A minibinder for the sensory rhodopsin transducer

We start with a helical minibinder of 93 residues, set against a mostly loop-built surface of its target, the sensory rhodopsin transducer. All the complexes here are models, and every binding outcome is a prediction drawn from them.

Target sequence: MTEGSRTWAVPGGRVPEASTGREPENTSYDMLCFLNTGREDASISIWLYYEDRPPVGPYKLEAKAERVRHVRLNDLIDPEAMPLGTEYGILVRSSAPIVVQYWRQDTSRGKAIATSMAMSLD

Starting binder: HLSEEVLRKIVDRYIERLKRYEGDDEDIDYDEQAEDAFDYLVDFFSEGGTKEEFREILMGKGREGLKLAKKFFKSASEMRIMLRAYNEVLAEQ

A model of the two together, with the target as the first chain:
């Protein structure tokens, strides 16, 4: 009936300190895309893992039933803003099954876009 | 360490840029935002904050000033907008 997993990871993430080009459309970002094909709202928690300090989280949000939710990680501030120019990994937990995609826009030296599916850990 | 004239320039640039992201949102009182931004900058630098510390906080790297910054900034996007305004004004000095 519903498809997806409750735990996901993206091992690689980074938002550069600089953005170039026209604002706001050419702002650099890391984005998570959440797809909730189920009939229940998903409460989502995100933890960011770093090379040299403990992980930070949970960053809390919701993906409503039968909807998609896109969130830029470098827009989140609670519990704290993620550091620019710093490599991190991402752990996602959800109260209901979801599907997760990672999307990067890097405009620090021209425009580069990369995307990958997150890895299901279930 | 930074003059009030420079801090006012930073605030003006911040508000100018913030308007680009928010547009004509009638729920936003930009005069109040400018006053709050100026107070935040004055408090930070008058209490011994450094230029490098300020940049680090706005980039999400500084821990000491984070609590105060979160009282003023409602999102990390606002912190990034301030960082750009700050860098632009300082480069003009």

The binder's Arg17 and Arg20, on helix 1, and Arg84, on helix 5, all form salt bridges with the target's Glu23. Its Met59 makes a backbone hydrogen bond with the target's Leu84, and its Ala76 makes another with the target's Asp75. Every mutation is in the binder, and each trial is compared with the best design so far, which we call the reference.

Trial 1 is Y21E+R63E, and computed binding goes down sharply. In the reference, Tyr21 packs against the target's Glu23 and Pro24 and hydrogen-bonds to its Thr27, while Arg63 sits near the like-charged target Arg53. The variant has no reliable pose. Any relief of repulsion at 63 is plausibly outweighed by trading a ring for a negative charge beside the target's Glu23.

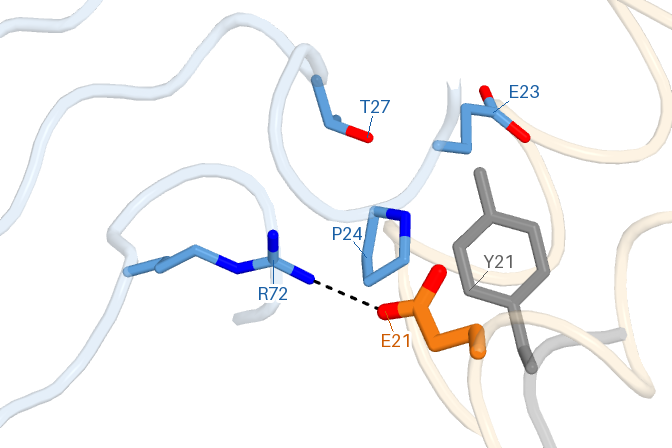
Y21E beside the target's Glu23, Pro24, Thr27 and Arg72, with the old side chain gray, the new one orange and target residues blue. Throughout, dashed lines are the polar contacts of just the one model drawn; a bond that most other predictions lack is treated as absent in the text.

With A76H+R84K, in trial 2, the modelled interaction gets much weaker. Ala76 lies against the target's Asp75, and Arg84 hydrogen-bonds to the target's Ser19 besides pairing with Glu23. Histidine may crowd the first site, and lysine keeps the charge but offers fewer hydrogen bonds. With no trustworthy pose, both ideas remain guesses.

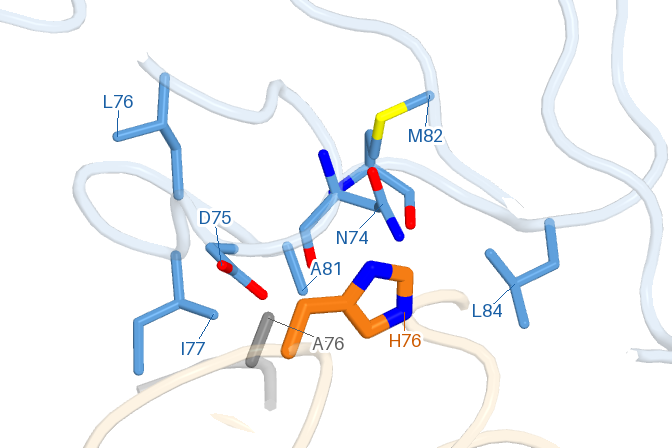
A76H with the target's Asn74 to Ile77, Ala81, Met82 and Leu84.

Trial 3, A76P+R84H, sends computed binding far down, and the complex cannot be placed with confidence. Proline has no backbone amide hydrogen, which could matter where the binder's main chain bonds to the target's Asp75. Histidine, short and mostly neutral, is unlikely to replace the salt bridge from Arg84.

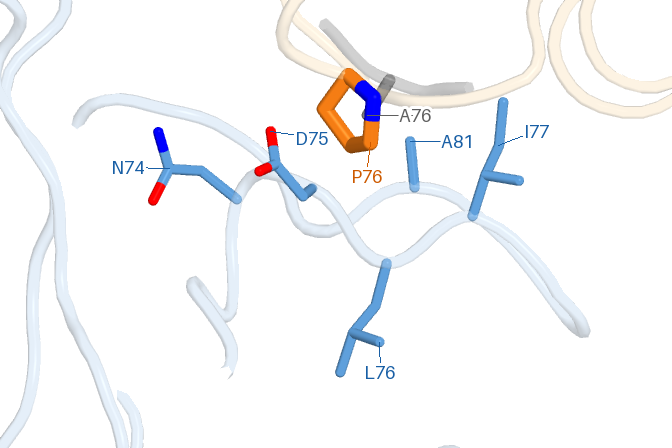
A76P with the target's Asn74 to Ile77 and Ala81.

In trial 4, K70W+R80F, the modelled interaction weakens greatly and the pose becomes uncertain. The reference uses Lys70 for a salt bridge to the target's Asp78 and a hydrogen bond to its Pro79 backbone, and Arg80 for a hydrogen bond to its Met82 backbone. These aromatic rings probably suit such polar partners poorly.

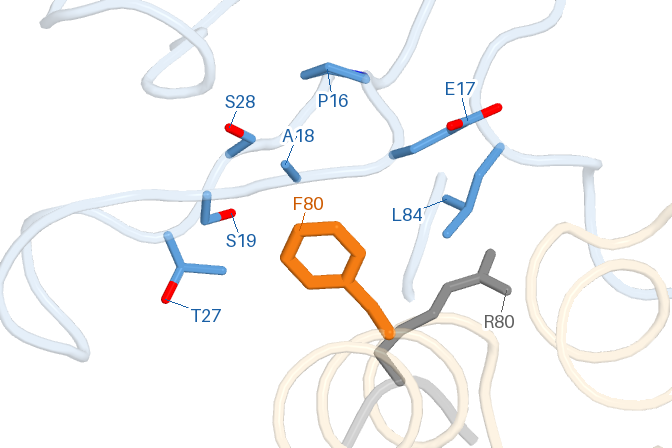
R80F with the target's Pro16 to Ser19, Thr27, Ser28 and Leu84.

R17N+R84Y is trial 5, and computed binding goes down. Both arginines pair with the target's Glu23, and both replacements are neutral. No dependable pose emerges, but the loss of positive charge around that glutamate is a reasonable explanation.

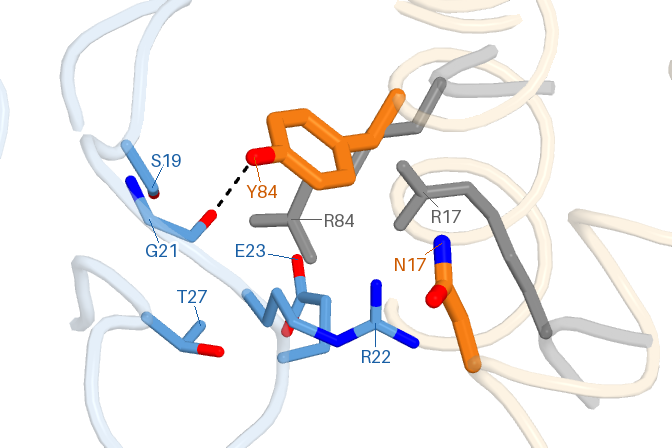
R84Y and R17N with the target's Ser19, Gly21, Arg22, Glu23 and Thr27.

Trial 6 tests K70R+A76V, and the modelled interaction gets weaker, again without a clear pose. Arginine preserves the charge that Lys70 presents to the target's Asp78, whereas valine adds branched bulk where the two backbones meet. That casts suspicion on position 76, though the pair cannot be separated.

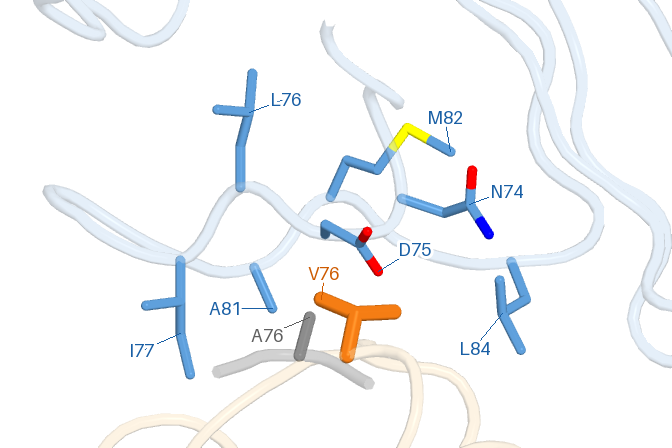
A76V with the target's Asn74 to Ile77, Ala81, Met82 and Leu84.

For Y21W, trial 7, computed binding stays about the same. Tryptophan still packs on the target's Pro24 and now rests on its Thr27, giving up the hydrogen bond there and the contact with Glu23. Aromatic packing seems sufficient in this pose. The starting design remains the reference.

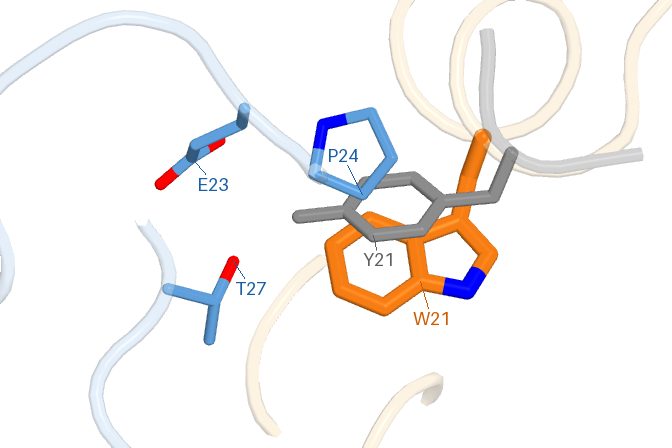
Y21W with the target's Glu23, Pro24 and Thr27.

Trial 8 is F73L, and the modelled interaction gets stronger. Phe73, in a binder loop, only grazes the target's Ile77, and leucine makes no lasting contact, so local contacts do not explain the gain. The pose shifts, however. Tyr21 trades its hydrogen bond to the target's Thr27 for one to Asp75 and packs on the target's Arg72, while Arg17 adds packing on Glu23. Lys61 loses a salt bridge to the target's Glu17, and Lys70 stops packing on Ile77. Perhaps the smaller side chain lets the binder settle differently. F73L is carried forward.

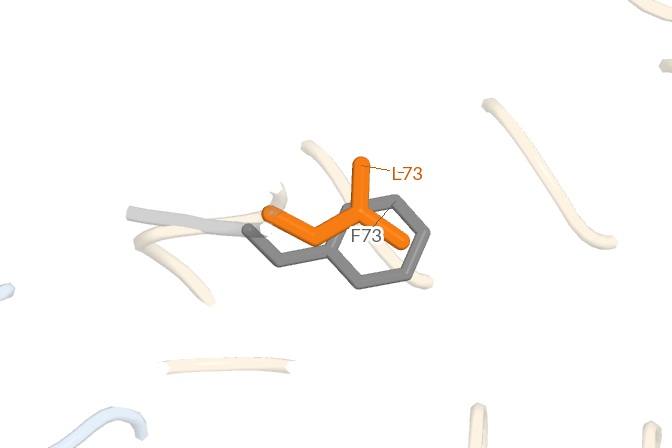
F73L, with the old binder laid onto the new pose and no target residue close enough to draw.

R17K+G60D, in trial 9, drives computed binding down steeply and leaves the pose unresolved. Arg17 both packs and pairs with the target's Glu23, a fit lysine may not reproduce. Gly60 just brushes the target's Pro83, and aspartate could strain this binder loop or add unwelcome charge near an acidic surface.

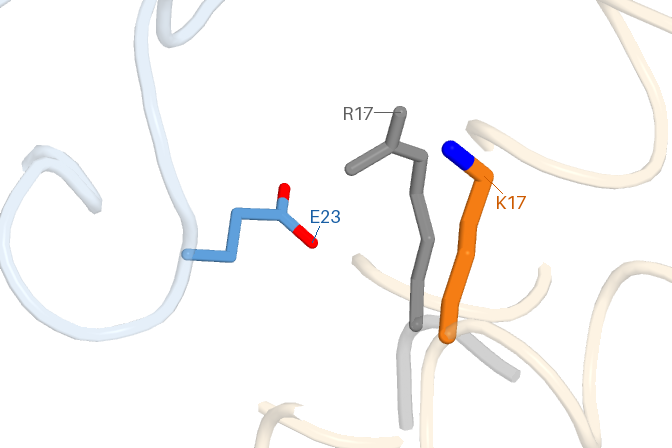
R17K with the target's Glu23.

In trial 10, M59T+R80Q, the modelled interaction gets much stronger. Threonine keeps Met59's packing on the target's Glu17 and its backbone hydrogen bond to Leu84, but no longer packs on that leucine. In the shifted pose, Arg80 spreads over the target's Pro16 to Ser19, Ser28 and Leu84, hydrogen-bonding to the backbones of Pro16 and Ser28. Glutamine keeps just the Pro16 bond and the packing on Ser19 and Leu84. Elsewhere, Arg84 gains packing on Ser19, and Tyr21 leaves Arg72.

The mutated residues touch less of the target, so extra contact at those positions is not the explanation. Shorter polar side chains may fit more comfortably between the target's loops, although neither can take the credit alone. Both join the reference.

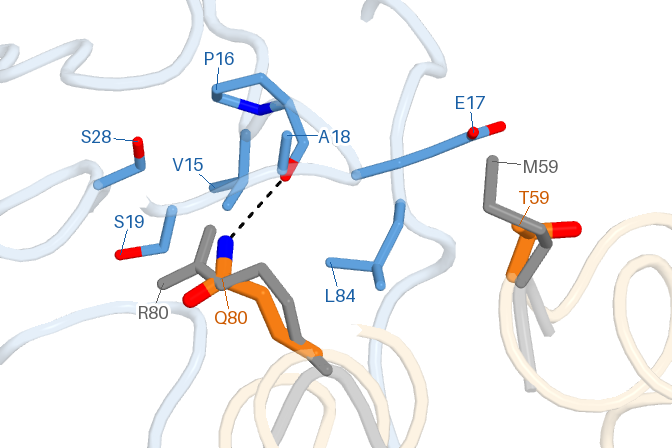
R80Q and M59T with the target's Val15 to Ser19, Ser28 and Leu84.

Trial 11, L83I, leaves computed binding essentially unchanged. Leucine skims the target's Glu17, and isoleucine skims both Glu17 and Leu84. The binder loses packing from Arg20 to Glu23 and from Gln80 to Ser19, with little apparent cost. The mutation is not kept.

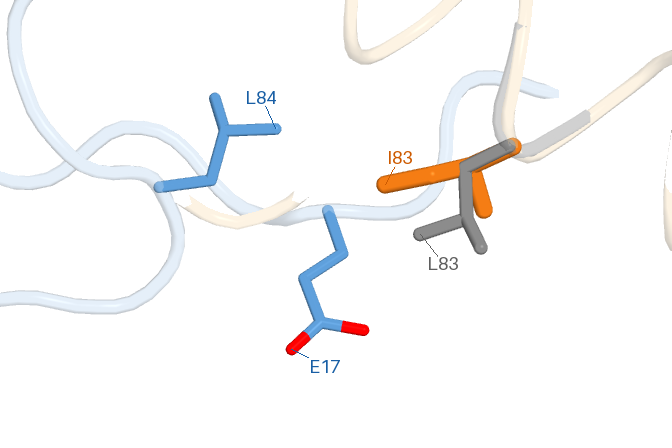
L83I with the target's Glu17 and Leu84.

With Q33L, trial 12, the modelled interaction holds steady. This position on helix 2 has no sustained contact with the target as either glutamine or leucine, which fits the outcome. The reference stands.

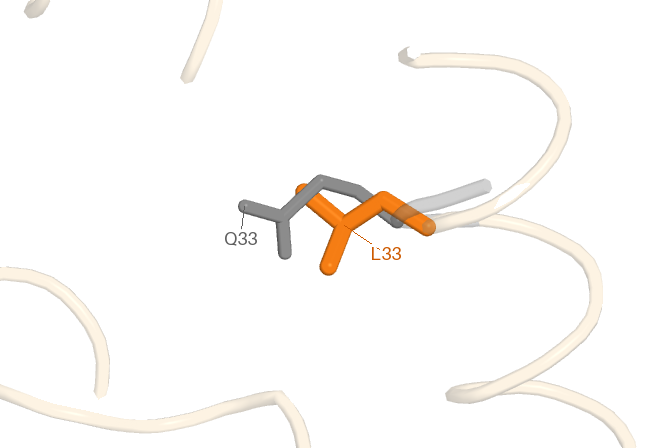
Q33L, with no target residue near enough to draw.

Trial 13 is L66W, and computed binding hardly moves. Leu66 lightly touches the target's Arg53, Glu80 and Ala81. Tryptophan packs on Glu80, while Arg20 loses its packing on Glu23. This edge of the interface seems to accept bulk without rewarding it, and we keep leucine.

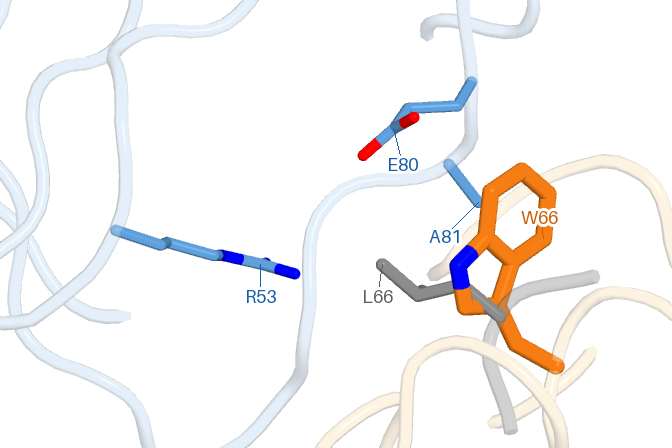
L66W with the target's Arg53, Glu80 and Ala81.

S75L, alone in trial 14, makes the modelled interaction far weaker. The binder's Ser75 sits in the loop before helix 5, against the target's Asp75. The variant yields no credible pose, but a larger, greasy side chain would probably crowd that aspartate and shield its charge from water.

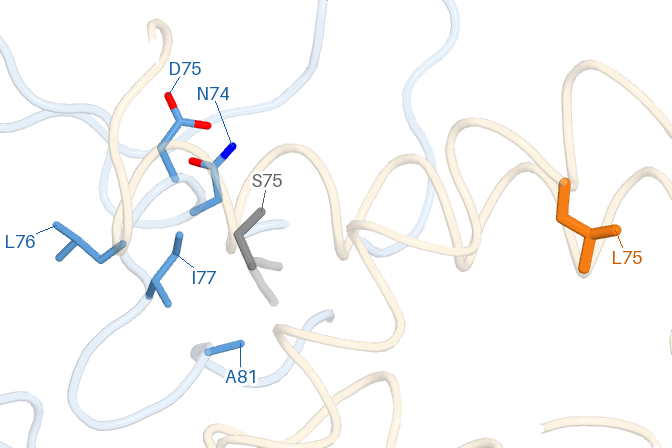
S75L, laid onto the earlier design's pose, with the target's Asn74 to Ile77 and Ala81.

In trial 15, A76L+L83V, computed binding falls a long way and the placement is unreliable. Ala76 now makes its backbone hydrogen bond with the target's Asn74 and nestles against Asn74, Met82 and Leu84. Since position 83 is peripheral and tolerates isoleucine, crowding at 76 is the likelier cause. Histidine, proline, valine and leucine there all accompany losses, though always with a second mutation.

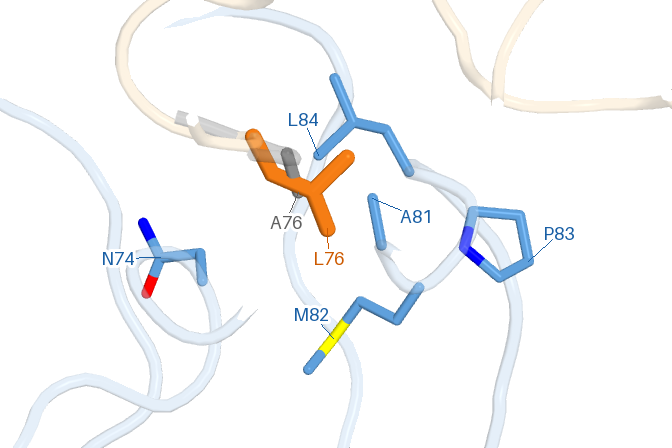
A76L with the target's Asn74 and Ala81 to Leu84.

Trial 16 brings L66V+K74L, and computed binding goes up. Valine retains only a light touch on the target's Glu80. Lys74 packs on the target's Ile77, whereas leucine merely grazes Ile77 and Ala81. The new contacts come from other binder residues: Lys70 forms a salt bridge with Glu80, Ser75 packs on Ile77, and Lys61 packs on Gly85. Arg20 loses its packing on Glu23. Together the mutations may help these neighbors seat themselves, and both are carried forward.

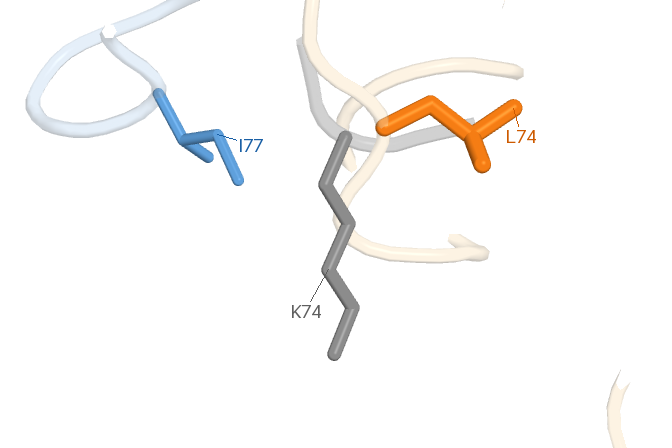
K74L with the target's Ile77.

With L74T+R84M, trial 17, the modelled interaction gets much weaker. Threonine packs on the target's Ile77, and methionine on its Ala18 and Ser19. But Arg84's salt bridge to Glu23 is gone, as are its hydrogen bonds to the backbones of the target's Ser19, Thr20 and Gly21. The contacts just gained by Lys61, Lys70 and Ser75 also disappear, while Arg20 regains packing on Glu23 and Thr59 packs on the target's Leu84. Packing seems a poor substitute for the arginine's polar network, although L74T may share the blame.

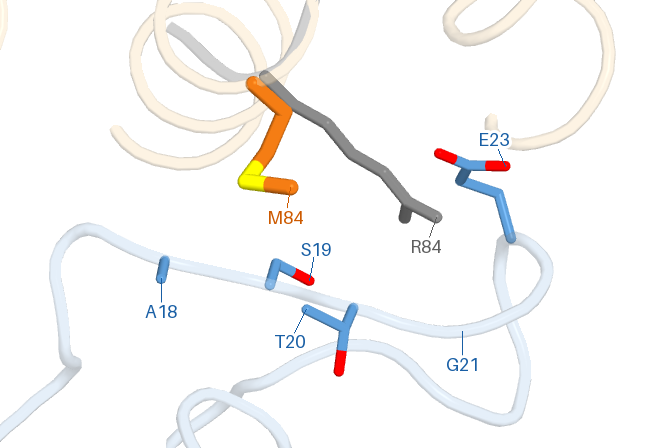
R84M with the target's Ala18 to Gly21 and Glu23.

The best design is therefore the one from trial 16, carrying M59T+L66V+F73L+K74L+R80Q. Its computed binding is far above that of the start, and its interface is predicted with confidence.

Final binder: HLSEEVLRKIVDRYIERLKRYEGDDEDIDYDEQAEDAFDYLVDFFSEGGTKEEFREILTGKGREGVKLAKKFLLSASEMQIMLRAYNEVLAEQ

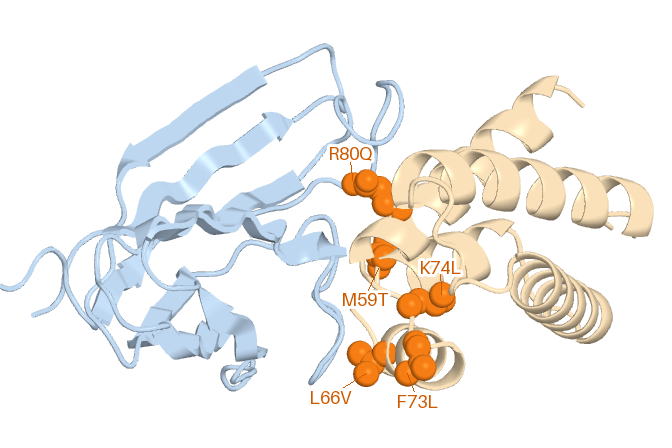
The final complex, with the target pale blue, the binder pale orange and side chains that differ from the start as orange spheres.

So what does this target want? The predictions favor positive charge facing its acidic loops: the binder's Arg17, Arg20 and Arg84 around Glu23, Arg55 and Lys61 at Glu17, and Lys70 at Glu80. Arg84 also ties down the target's backbone from Ser19 to Gly21, and every variant replacing it or Arg17 fares worse, though none does so in isolation. At binder position 21, the predictions favor an aromatic ring against the target's Pro24.

They also favor small side chains where the backbones meet, with the binder's Ser75, Ala76 and Ser77 against the target's Asn74 and Asp75. Compact polar Thr59 and Gln80 are favored as a pair near the target's Pro16, Glu17 and Leu84. Around the edge, Leu73 and the pairing of Val66 with Leu74 seem to help indirectly. The changes to avoid, on these models, are bulk at binder positions 75 and 76, loss of the arginines that hold Glu23, and hydrophobic packing offered in place of the salt bridges and backbone hydrogen bonds that anchor the binder.